The target was the flagellar biosynthesis repressor FlbT from Alphaproteobacteria, with this sequence: MSLKFRIPAGEKIIVNGAVLTNTSSKAMHFSLENDASIMRERDILLPEHVKTPFENVYLYVQLMYIEPDNHDAHHKSFQDAAQIAFLSTHDNKERNLVFEVVGLIGEKNYYSALKLLQKYFKSIESKAEESAD

The starting design was an 83-residue minibinder: QKFDPIKIYELFKGEGFQKIFMHAVFQLNYLSEIELTEKQRKEFKKLLKKVKKAVNKAIKSKKITKEQVEVFEEFIDFAESIL

Let's look at the site, a helical surface running from His75 to Glu107 of the target. It offered hydrophobic side chains, including Phe86, Leu87, Val98, Phe99 and Val102, alongside polar ones such as Gln79, Asp80 and Gln83. The binder met it with its first two helices and nearby loops. Every structure and binding effect here was computed rather than measured.

## Trial 1: Pro5Ser

We begin in the binder's first helix with Pro5Ser. The proline only grazed the target's Gln79 and Val102. With this change, predicted affinity rose sharply, and the variant became the running best.

Serine touched those residues just as lightly, but its neighbours shifted. Binder Ile6 traded target Ile105 for Gln79, Tyr9 hydrogen-bonded to the backbone of target Phe99, and Glu10 met target Gly106, while Gln27 left target Leu87. Removing the rigid proline may have let the helix settle more favorably.

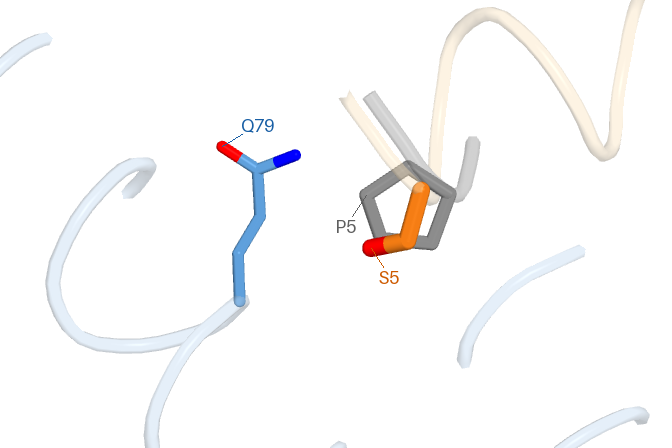
Pro5Ser beside target Gln79, with the old side chain gray, the new one orange and the target blue. Dashes in these pictures mark polar contacts in a single prediction; the text goes by what most predictions agree on, which may be fewer bonds.

## Trial 2: Phe78Lys

Phe78Lys changed the binder's own Phe78, in the fourth helix, which had no lasting contact with the target. Modelled in the complex, this variant was seemingly a stronger binder, and it became the running best, carrying both changes.

Lysine stayed clear of the target too. Elsewhere, binder Lys2 gained a salt bridge to target Asp80 and Ser5 gained hydrogen bonds to target Gln79, while Gln1 let go of target Gln79 and Gln83. The effect was presumably indirect.

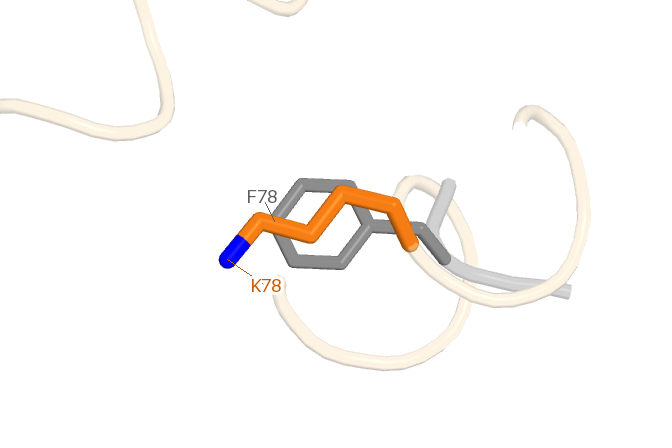
Phe78Lys in the binder, with no target residue near enough to draw.

## Trial 3: Asp4Tyr

Asp4Tyr replaced a loop residue just before the first helix that brushed the target's His75 and Gln79. According to the prediction, it made the binder far worse at holding the target.

The variant could not be placed reliably. Aspartate often stabilizes the start of a helix through its shape and negative charge, and that support may have been lost.

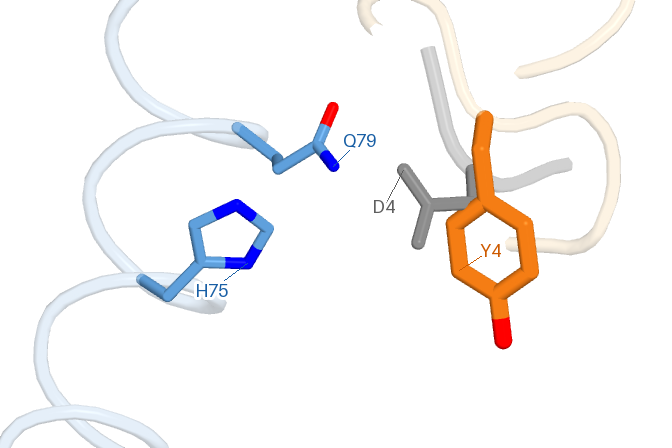
Asp4Tyr with target His75 and Gln79.

## Trial 4: Phe26Tyr

Now to the second helix, where Phe26Tyr added a hydroxyl to a ring nestled among the target's Ala82, Gln83, Phe86, Val98 and Phe99. It seemed from the model that this variant bound less strongly than the running best.

Tyrosine lost Ala82 and Val98 but kept the others. This largely hydrophobic patch probably had little room for a polar tip.

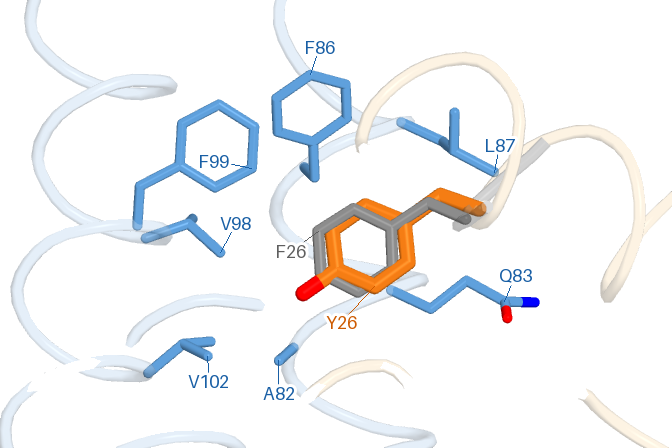
Phe26Tyr among target residues including Ala82, Phe86, Val98 and Phe99.

## Trial 5: Glu10Ala

Glu10Ala shortened a first-helix side chain that rested on the target's Gly106, near the like charge of its Glu107. With this change, predicted affinity stayed about where it was.

Alanine made no lasting contact. Perhaps the lost contact offset the relief from repulsion, or neither mattered much.

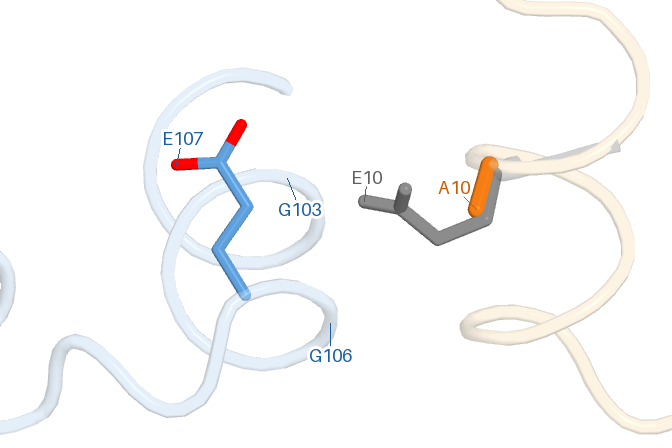
Glu10Ala with target Gly103, Gly106 and Glu107.

## Trial 6: Glu10Lys

Glu10Lys reversed the charge of that same glutamate, beside target Gly106 and Glu107. The modelled variant was seemingly no different as a binder.

Lysine skimmed Gly106 and formed no salt bridge with Glu107, suggesting that charge here counted for little.

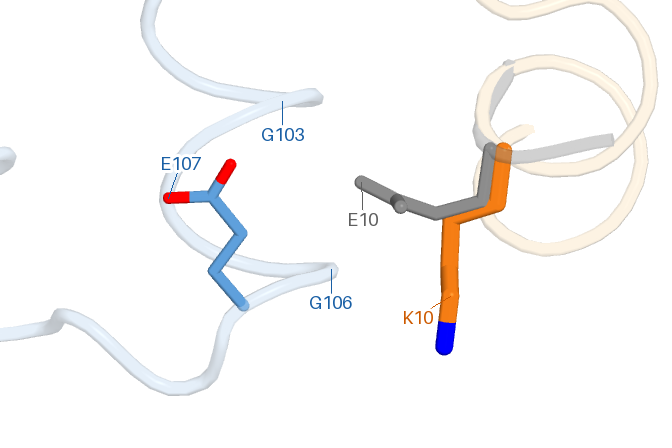
Glu10Lys with target Gly103, Gly106 and Glu107.

## Trial 7: Lys13Asn

Lys13Asn replaced a loop lysine that formed a salt bridge with the target's Glu107. According to the prediction, the binder was no better or worse at holding the target.

The bridge vanished, and asparagine found no steady partner. Salt bridges often contribute little when water competes for the charges, which may have applied here.

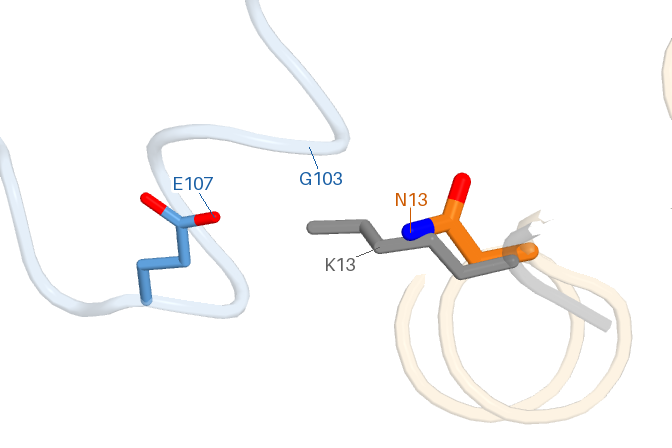
Lys13Asn with target Gly103 and Glu107.

## Trial 8: Phe3Thr

Back in the binder's opening loop, Phe3Thr removed a ring that made only glancing contact with target Gln79. In the model, this variant seemed to bind far less strongly than the running best.

Threonine grazed Gln79 too, so the contacts did not explain the loss. The phenylalanine may have supported the binder's own structure.

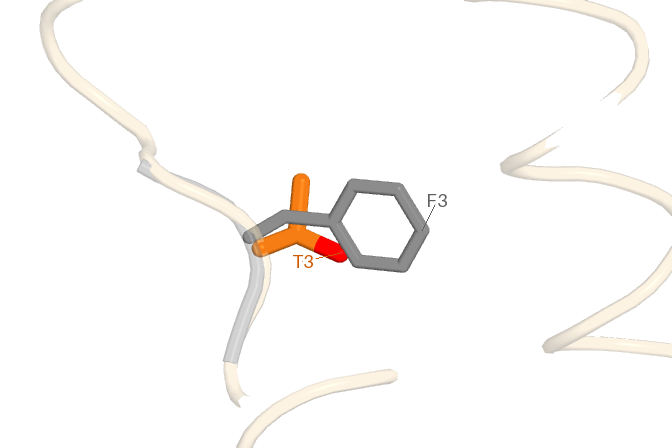
Phe3Thr, with no target residue near enough to draw.

## Trial 9: Asn29Leu

Asn29Leu put a hydrophobic side chain on the second helix, where asparagine lightly touched target Gln83. With this change, predicted affinity fell steeply.

Leucine made no closer contact, and binder Lys2 lost its salt bridge to target Asp80. A small polar residue probably suited these polar surroundings better.

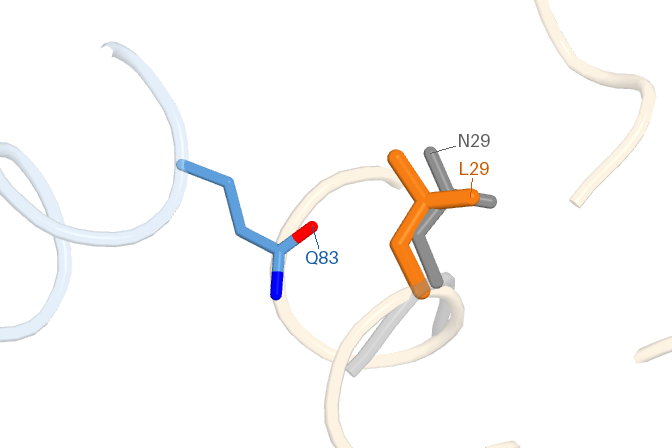
Asn29Leu beside target Gln83.

## Trial 10: Asp4Leu

Asp4Leu exchanged the aspartate at the fringe of target His75 and Gln79 for a similarly branched, nonpolar residue. Modelled with the target, the variant was seemingly a much weaker binder.

No dependable arrangement of the complex emerged. Leucine's side chain offered neither charge nor hydrogen bonds, which this loop may have needed.

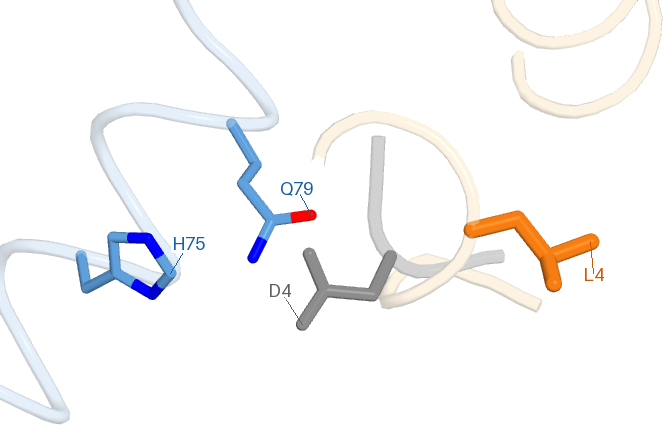
Asp4Leu with target His75 and Gln79.

## Trial 11: Asp4Ser

Asp4Ser put a small polar residue where aspartate had brushed target His75 and Gln79. The prediction made this binder far worse at holding the target.

Serine did hydrogen-bond to Gln79, and binder Gln27 regained target Leu87, but Tyr9 lost its bond to the backbone of target Phe99. Since aromatic, aliphatic and polar replacements all fared badly, the carboxylate itself probably mattered.

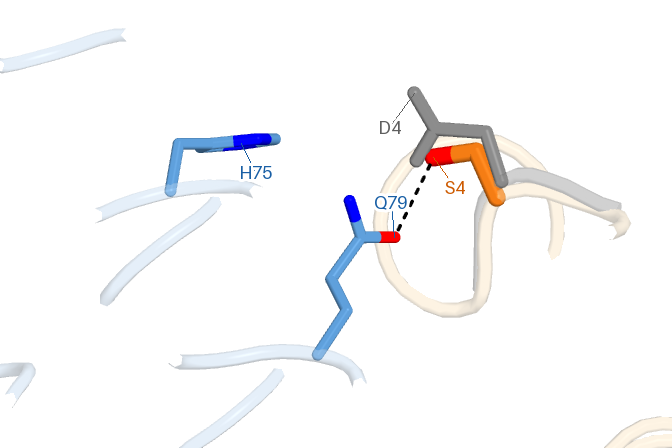
Asp4Ser with target His75 and Gln79.

## Trial 12: Tyr30Arg

Tyr30Arg replaced a second-helix ring that leaned on the target's Leu87. It seemed from the computation that the variant bound about as strongly as the running best.

Arginine kept that contact, and binder Phe26 and Gln27 also reached Leu87. Its long hydrocarbon stem plausibly stood in for the ring.

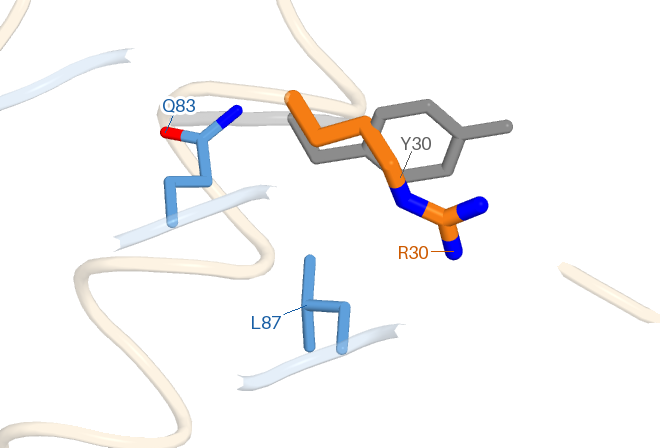
Tyr30Arg with target Gln83 and Leu87.

## Trial 13: Met22Arg

Earlier in that helix, Met22Arg replaced a methionine lying against target Phe99. With this change, computed affinity dropped a long way.

The binder's position became uncertain, leaving no new contacts to trust. Burying a charge against a hydrophobic surface was the likely cost.

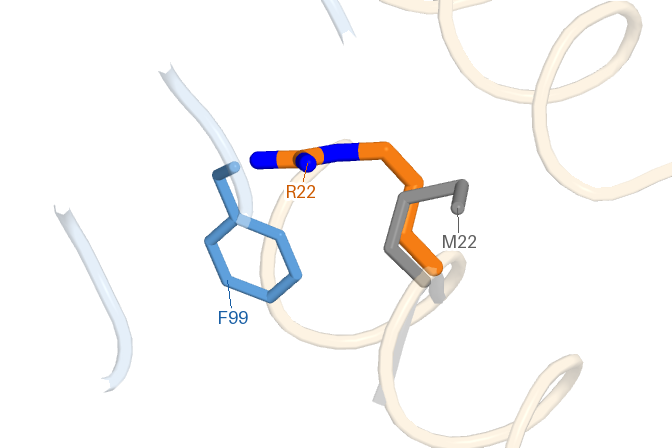
Met22Arg, laid onto the earlier design's pose, beside target Phe99.

## Trial 14: Phe26Ile

Phe26Ile put an aliphatic side chain in place of the ring contacting target Ala82, Gln83, Phe86, Val98 and Phe99. The modelled variant was seemingly a far weaker binder.

It found no convincing placement. Taken with the tyrosine result, this suggested that the patch needed a flat, wholly nonpolar ring, and that hydrophobicity alone was not enough.

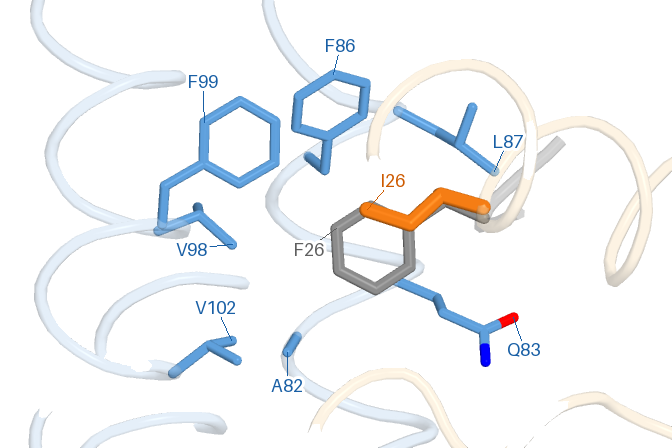
Phe26Ile among target residues including Ala82, Phe86, Val98 and Phe99.

## Trial 15: Phe3His

Phe3His placed a smaller, more polar ring where phenylalanine skimmed target Gln79. According to the prediction, it left the binder much worse at holding the target.

Histidine had no lasting target contact. Binder Asp4 gained a hydrogen bond to Gln79, but Ser5 lost its backbone bond there, and Phe26 left target Ala82. Like threonine, histidine may have lacked the hydrophobic bulk to steady the loop.

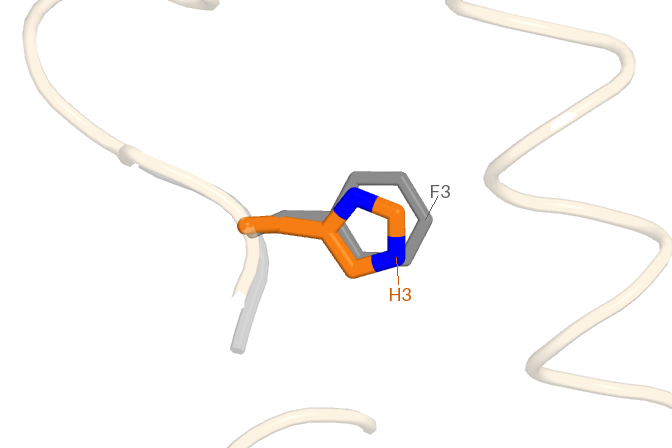
Phe3His, with no target residue near enough to draw.

## Trial 16: Tyr30Val

Tyr30Val shortened the side chain resting on target Leu87. In the model, this variant appeared to bind less strongly than the running best.

Valine still met Leu87, and binder Asn29 settled against target Gln83 with a hydrogen bond, but Phe26 lost target Ala82 and Val98. Unlike arginine, valine may have been too short to reach without shifting the helix.

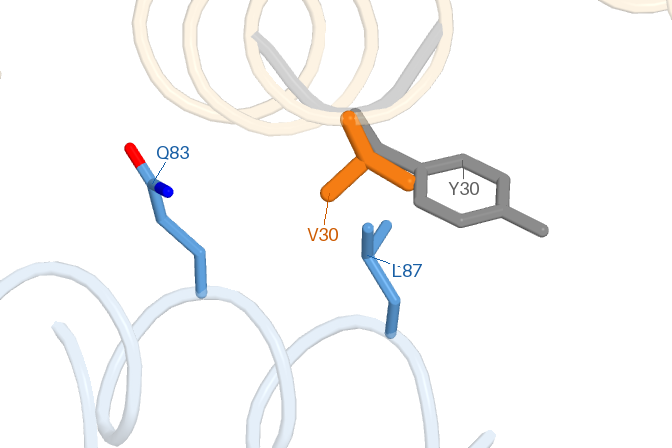
Tyr30Val with target Gln83 and Leu87.

## Trial 17: Asn29His

Asn29His brought a polar ring to the position that grazed target Gln83. With this change, predicted affinity fell.

Histidine hydrogen-bonded to target Asp80 and lay against Gln83, and binder Asp4, Ile6 and Gln27 gained contacts too. Yet binder Tyr9 lost its hydrogen bond to target Phe99, and Phe26 slipped off that residue. The gains apparently did not repay those losses.

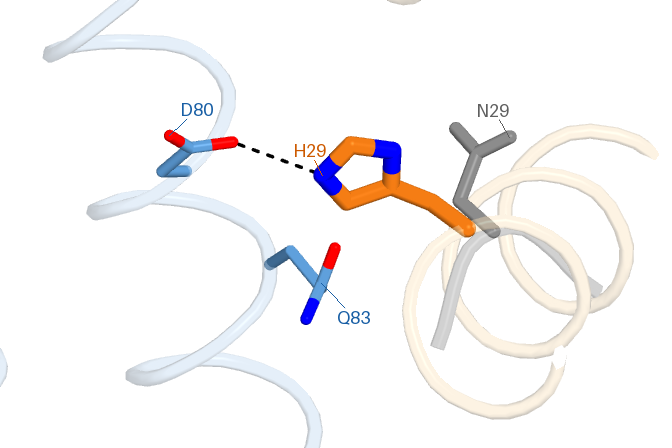
Asn29His with target Asp80 and Gln83.

## What the predictions favored

The best design overall came from trial 2, carried Pro5Ser and Phe78Lys, and was predicted to bind far better than the start: QKFDSIKIYELFKGEGFQKIFMHAVFQLNYLSEIELTEKQRKEFKKLLKKVKKAVNKAIKSKKITKEQVEVFEEFIDKAESIL

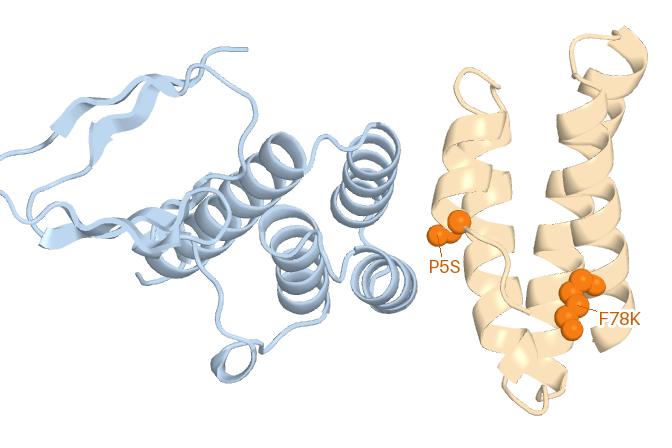
The final complex, with the target pale blue, the binder pale orange, and the Pro5Ser and Phe78Lys side chains as orange spheres.

So what did this target want? The predictions favored a hydrophobic centre, with binder Phe26 against target Phe86, Val98 and Phe99, and binder Met22 and Tyr9 also covering Phe99. Position 30 suited a long side chain, tyrosine or arginine, over target Leu87.

Near the target's Gln79, Asp80 and Gln83, they favored binder Ser5 over proline, along with Phe3, Asp4 and Asn29, which mattered despite their faint contacts. Away from the interface, they preferred lysine to phenylalanine at binder position 78, while the charges at 10 and 13 seemed dispensable.

They argued against a hydroxyl or an aliphatic substitute at 26, arginine at 22, a short side chain at 30 and extra bulk at 29, even where a change brought a new hydrogen bond.